# Fitting a minibinder to the loops of a bacterial NUDIX hydrolase

An arginine on a surface loop stood out at this site on a bacterial NUDIX hydrolase: acidic, basic and aromatic side chains of an 83-residue helical minibinder all gathered around it. Nothing was tested at the bench, so every structure and binding outcome here is a model's prediction.

Target sequence: MAEAEFARPIVTVDIVLLTLHEGKLCVALLQRPAEPFAGVPALIGGYVHTDEDPDAEAVARRILRSKAGLEGIFFEQLRTFASARRDPRDWSVSIAYFALVPRGALEGSASLLELRPVEAAGKLPFDHNEIVDAALERLRGKGAYSTIPARLLPAVFTMSELQAVYETVMGERLDPSAFRRKINDLDLLEVVEGEKRQTERARRPTTLYRLKTPIAVFDRRL

Starting binder: MSEAEAIAEAERRLAEIIQAFEDKDYARFKTAAKELLKFLDDNLSRKSRNPFRIAVFYMALLVSQKGEREGTPAATVYTDLFQ

Computed backbone of the complex, before any changes:
């Protein structure tokens, strides 16, 4: 029997799924299939399934797979968003996550997702605007001191692509020579041997890199 | 008040809210919406009040989306109902 006399809040997981699209940091939205707000774009999310989800991370992984066709990508818990009126149905909790994905990973299976620049997302249902803001704050804060922003790139990339990711995430220009020096001093990358990329502007093929570790954290700002 | 009586009163108040929405009187909309949300909390079960809450919050979202596009104070109507 359910516990007598304790109201039980609605518990969901919602995910700020971020990618780079047309030079902007964008959030992926999906039209809601049911009330409340049927047909309105919102963060991808869902209820905890207590009969199959062992924890919140499993819920997030299931949502990424089922609604975005994604596996094996970076995601991280933000915090909870919990209040009496954030959800028209009842008192609710969202255990919120953000995720970073290369744009190409969304092209094959995510045709229903709508990408909006985070700065122009518009009014979203529930408290989803606040969740997006928290994700951006987290990404910018960690991005200054980690390789987390590189998870917006494919596994193999050029130095200029890496710099562009950091510039987009941080919202500021970086000097190319200084950026390259800092990256080299931190020893974060390895050259992808035997492969080079011809770019539109390069006179010679450009060197390709990959991260030495999935995530690196450092004690000085990039 | 019986549950049937509370539902009838909620329907009457919702009709007034819909009228304020159609009249584009968003100050009146917000005031009436806050009052209805309190009335619902005080007088109806979760199951009975949910359709009213869903309608109010949906209209409030539309009002705030319009306020944001037009740069008016209506942009905050939706989030003001969270209080």

Each candidate was made from the baseline, the best design up to that point, and compared with it. Edited residues always belong to the binder.

## Helix 3 across the target's loops

The predicted consequence of Ile54→Phe was weaker binding. In helix 3, isoleucine had rested against target Pro36. With phenylalanine the binder adopted a different pose, placing the ring against target Ser146, Tyr166, Ile183, Leu186 and Leu188. The original spot may have had too little room for it.

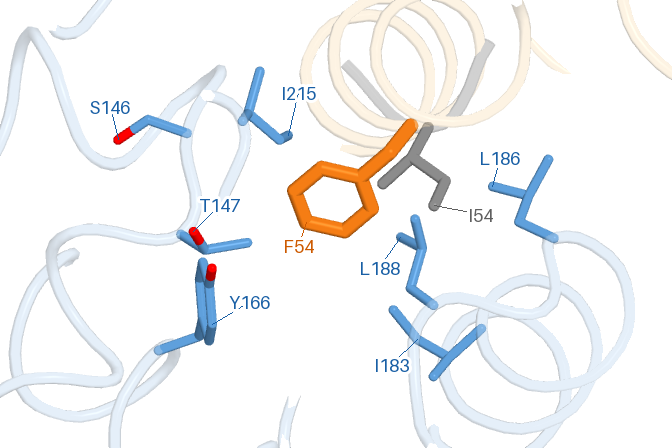
Ile54→Phe near target Tyr166, Ile183 and Leu186, with the old binder laid onto the new pose (old side chain gray, new one orange, target residues blue). These views use one predicted model apiece and draw its polar contacts as dashes; some don't hold up in repeat predictions, and the text doesn't count them.

After Gln65→Glu, the binder was predicted to hold far more loosely. Glutamine had lain against target Lys123 and hydrogen-bonded to its backbone, whereas the candidate could not be placed reliably. Glutamate has a similar shape but lacks the amide's hydrogen-bond donor, which may explain the loss.

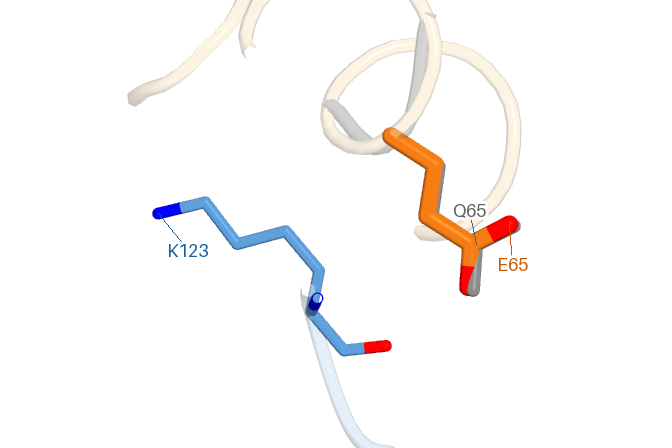
Gln65→Glu beside target Lys123, overlaid on the baseline pose.

Leu61→Glu was evaluated for binding, and the computed call was strongly unfavorable. Leucine had nestled among target Phe37, Lys123 and Pro125, and no dependable pose emerged with glutamate. Burying a charge against that largely nonpolar surface was probably costly.

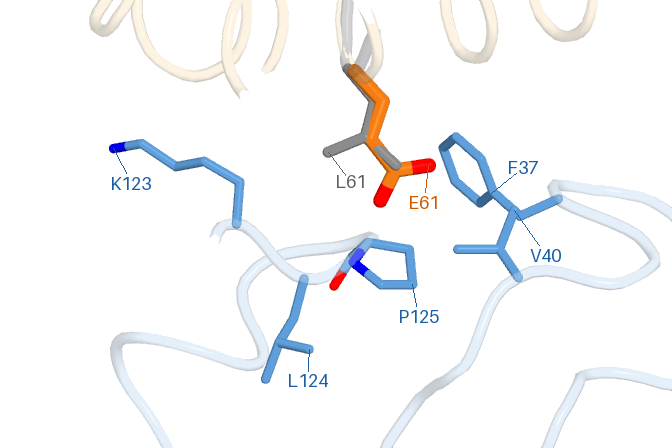
Leu61→Glu among target Phe37, Lys123 and Pro125, overlaid on the baseline pose.

Benchmarked against the baseline, Asn50→Arg ranked far higher for predicted binding. Asparagine had simply leaned on target Arg89. Arginine kept that contact and added a hydrogen bond to the same residue's backbone, plausibly thanks to its longer reach. Its charge may also have suited neighboring target Asp90. This candidate became the baseline.

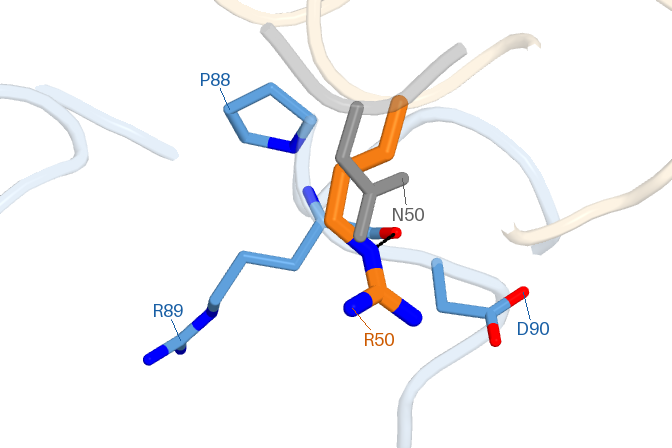
Asn50→Arg beside target Pro88, Arg89 and Asp90.

Given Leu61→Asp/Ser64→Thr, the candidate was expected to fall far short of the baseline. It had no convincing bound arrangement. Ser64 had only grazed target Lys123, while Leu61 had occupied the nonpolar patch. The earlier glutamate result made aspartate the likelier cause, although neither edit was tested alone.

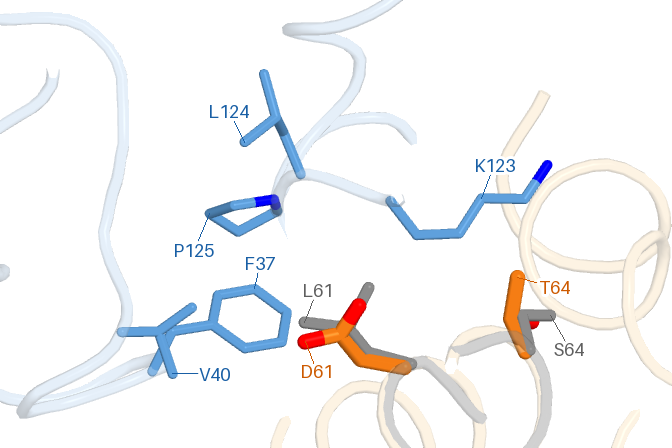
Leu61→Asp/Ser64→Thr near target Phe37, Lys123 and Pro125, overlaid on the baseline pose.

As I read the prediction, Arg50→Tyr/Leu61→Ile was a large loss for binding. The binder's position became uncertain. Tyrosine may have forfeited the hydrogen bond to target Arg89, and isoleucine, which branches closer to the backbone, may have fitted leucine's space poorly. Their effects could not be separated.

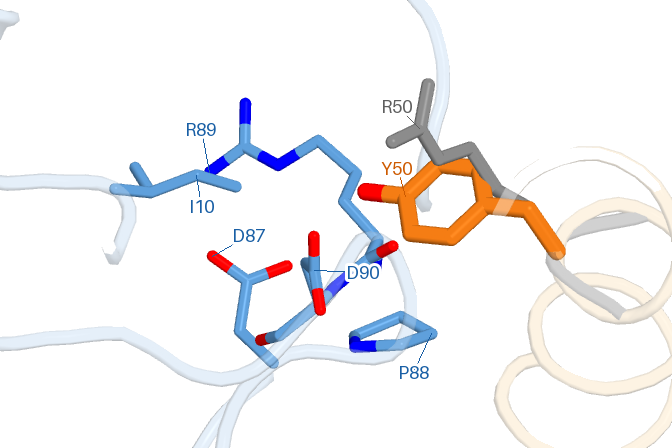
Arg50→Tyr near target Pro88, Arg89 and Asp90, overlaid on the baseline pose.

## Around target Pro88 and Lys123

The modelled consequence of Phe57→Met/Ala75→Asp was greatly weakened binding. Phe57, in helix 3, had touched target Arg85 and Pro88, while methionine touched target Phe37 and Pro88. Position 75, in helix 4, kept its backbone hydrogen bond to target Lys123. Binder Gln83 gained contacts with target Phe126 and Asp127, but target Arg85 lost its packing with binder Leu37 and its salt bridge with binder Asp41. Those losses may have dominated, though neither edit could be blamed individually.

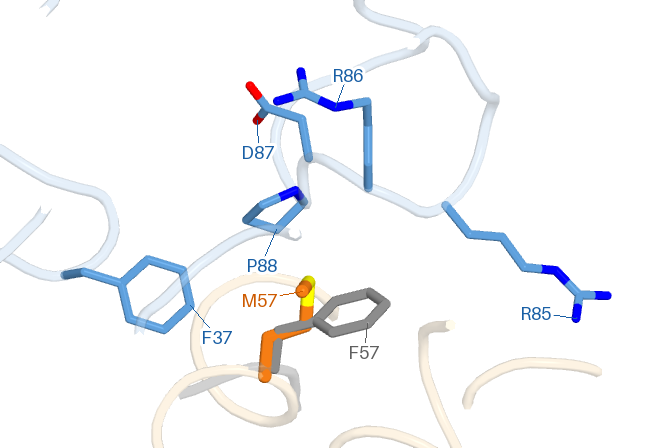
Phe57→Met among target Phe37, Arg85 and Pro88.

After Phe57→Val, the binder was expected to bind much more loosely. No trustworthy pose remained. Valine was probably too short to replace the ring against target Arg85 and Pro88, and it is also less comfortable in a helix.

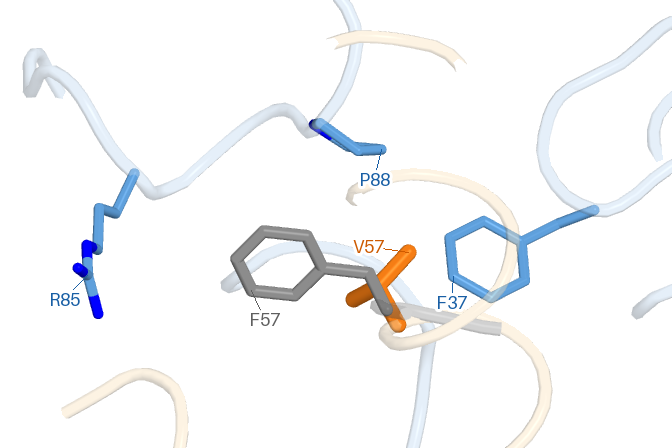
Phe57→Val with target Phe37, Arg85 and Pro88.

Ala75→Gly was assessed for its effect on binding, and the model's call was neutral. The backbone hydrogen bond to target Lys123 faded to a glancing contact, while binder Ser64 settled against that lysine. The changes may have offset each other, and the baseline kept alanine.

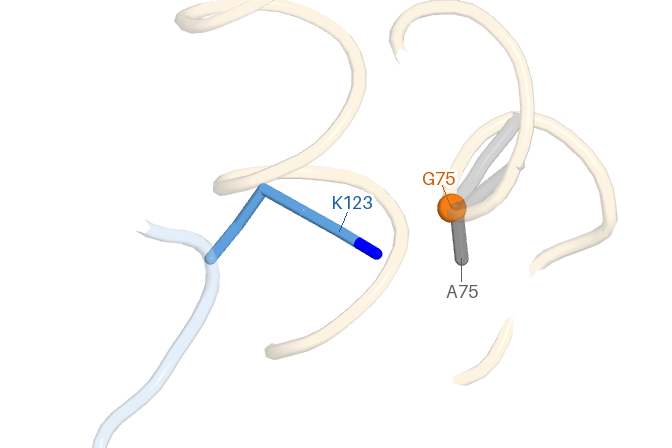
Ala75→Gly beside target Lys123.

Set against the baseline, Glu68→Ser/Gln83→Trp ranked far lower for predicted binding. Glu68, in helix 3, had contacted target Gly122 and Lys123 and hydrogen-bonded to the lysine's backbone. Gln83, at the binder's tail, had only brushed target Arg85. Without a reliable pose, lost packing from serine and crowding from tryptophan both remained possible causes.

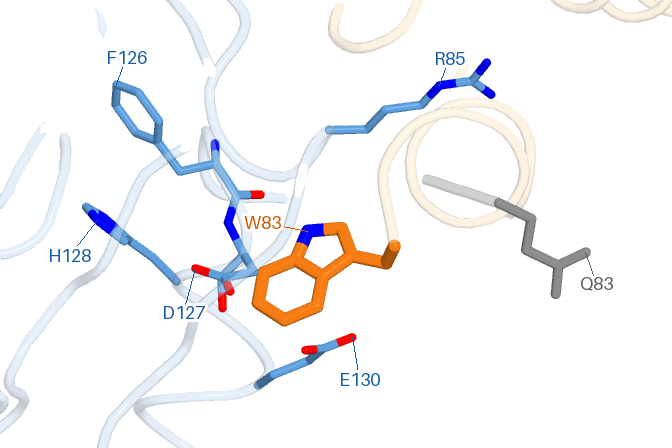
Gln83→Trp near target Arg85, Phe126 and Asp127, overlaid on the baseline pose.

Given Glu68→Tyr, the candidate was expected to roughly equal the baseline. Tyrosine still lay against target Gly122 and Lys123 but gave up the hydrogen bond, suggesting that a large side chain could manage without it. The edit was not carried forward.

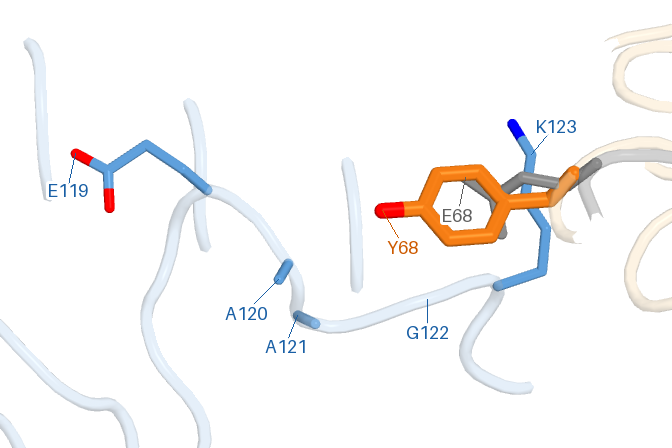
Glu68→Tyr beside target Gly122 and Lys123.

## Along the target loop from Arg85 to Asp90

By my reading of the model, Phe82→Gln was a gain for binding. This helix 4 phenylalanine had sat among target Arg85, Arg86 and Asp127, all charged. Glutamine stayed against Arg85 and hydrogen-bonded to the backbone of target Phe126, so an amide apparently suited these polar surroundings better. Elsewhere, binder Ser64 replaced Glu68 in packing against target Lys123. The edit joined Arg50 in the baseline.

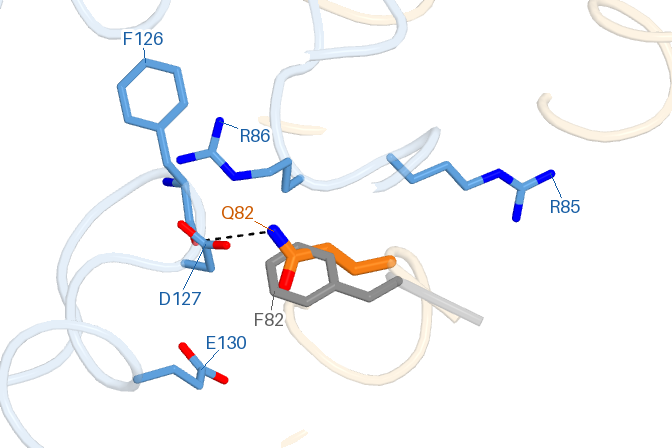
Phe82→Gln among target Arg85, Arg86, Phe126 and Asp127.

Lys38→Glu/Arg46→Phe had the predicted consequence of weakening binding. Position 38, in helix 2, scarcely reached target Arg85 before or after. Arg46, in helix 3, had touched target Ala7 and formed a salt bridge with target Asp90, whereas phenylalanine merely rested on that aspartate. Losing the charge pair seemed the likelier cause, though the edits were not separated.

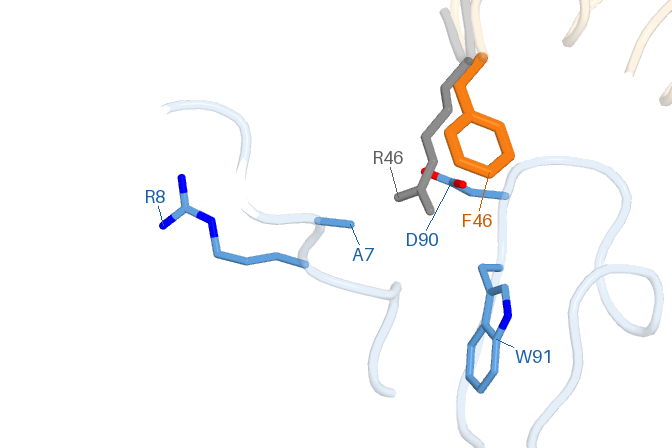
Arg46→Phe near target Ala7 and Asp90.

After Phe57→Tyr/Gln65→Lys, the modelled grip was far looser. The pose shifted, and neither new side chain kept a steady hold on the target, whose Arg85, Pro88 and Lys123 the old pair had engaged. Binder Leu37 and Leu81 also lost contacts with target Arg85, as did binder Tyr78 with target Pro125. The added hydroxyl, the new positive charge near Lys123, or both could have displaced the helix.

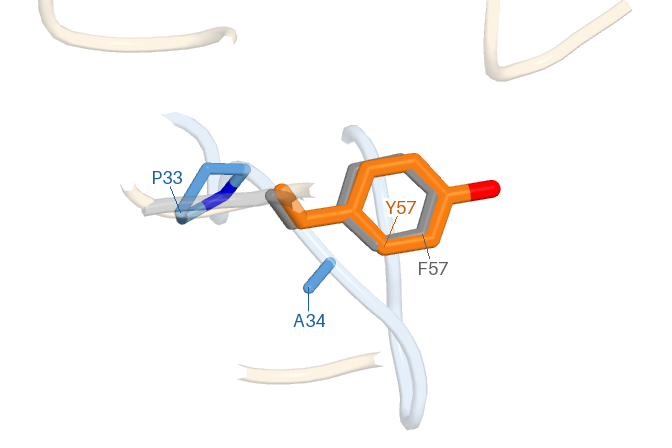
Phe57→Tyr with target Pro33 and Ala34, the old binder laid onto the new pose.

When Arg50→Asp was evaluated, the predicted effect was strongly unfavorable. In this baseline, arginine made a salt bridge with target Asp90 as well as its contacts with target Arg89. The candidate yielded no credible pose, probably because aspartate both shortened the reach and turned attraction into repulsion.

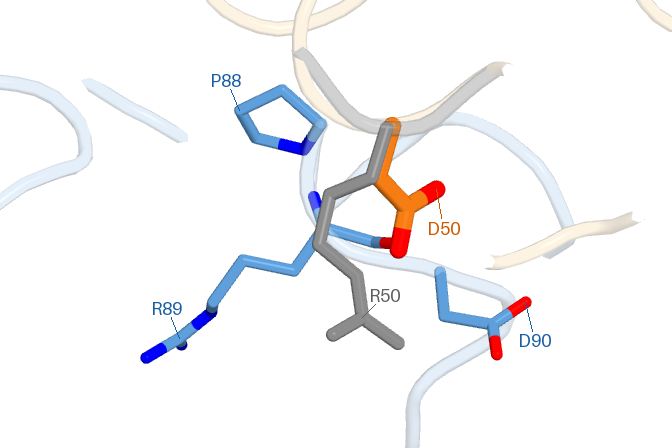
Arg50→Asp near target Arg89 and Asp90, overlaid on the baseline pose.

Compared with the baseline, Phe57→His ranked lower for computed binding. Histidine kept the contact with target Pro88 but not Arg85, which also lost binder Leu37 and Leu81. Binder Tyr78 came away from target Phe37. The smaller, more polar ring seemed only a partial substitute for phenylalanine.

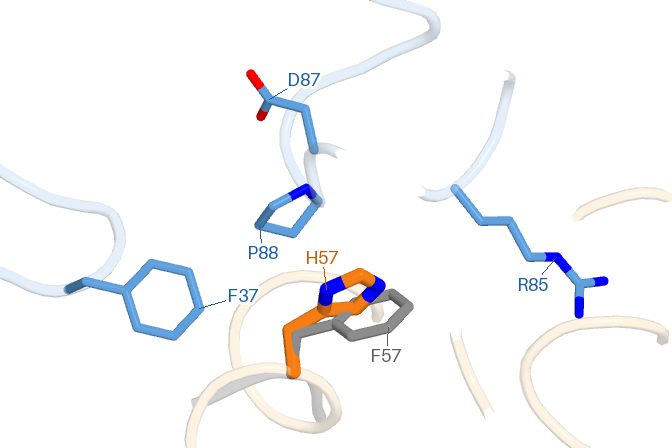
Phe57→His among target Phe37, Arg85 and Pro88.

Given Ile18→Lys/Lys38→Asp, the candidate was expected to surpass the baseline. Position 18, in helix 1, made no lasting target contact in either form. Lys38 had hardly touched target Arg85, but aspartate formed a salt bridge with it. That pairing plausibly outweighed the approach of positively charged binder Lys34 to Arg85 and the loss of binder Leu37 and Leu81 contacts there. Binder Glu68 also regained its packing against target Lys123. A contribution from Lys18 could not be excluded, and both edits were kept.

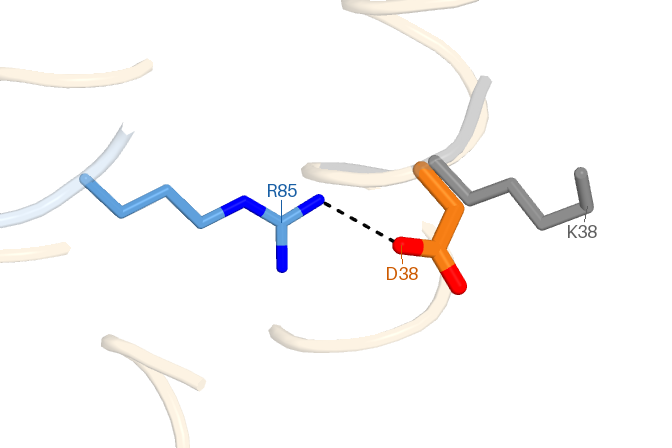
Lys38→Asp beside target Arg85.

## The interface as a whole

The best design carried Ile18→Lys/Lys38→Asp/Asn50→Arg/Phe82→Gln and ranked far above the start for predicted binding.

Final binder: MSEAEAIAEAERRLAEIKQAFEDKDYARFKTAAKELLDFLDDNLSRKSRRPFRIAVFYMALLVSQKGEREGTPAATVYTDLQQ

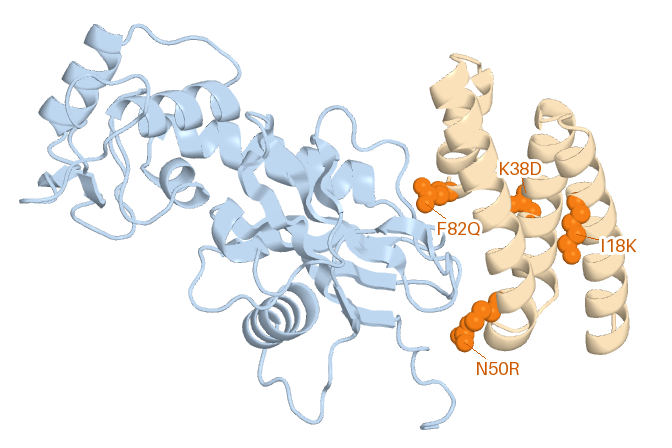
The final complex, with the target pale blue, the binder pale orange and side chains that differ from the start as orange spheres.

The predictions favored a closely fitted nonpolar center on helix 3: binder Ile54 against target Pro36 and Pro88, Phe57 against target Pro88, and Leu61 among target Phe37, Lys123 and Pro125. Binder Arg53, Tyr58 and Tyr78 also contacted these loops but were never varied.

Around that center, they favored glutamines at binder positions 65 and 82, hydrogen-bonding to the target's backbone. They also favored complementary charges, with binder Arg46 and Arg50 facing target Asp90, and binder Asp38 joining Asp41 at target Arg85, although the evidence at 38 and 46 came from paired edits. Position 68 tolerated tyrosine, and position 75 tolerated glycine.

The binder changes to avoid, on these predictions, were an acidic side chain at 50, 61 or 65, a bulky ring at 54, and a smaller or more polar replacement for phenylalanine at 57.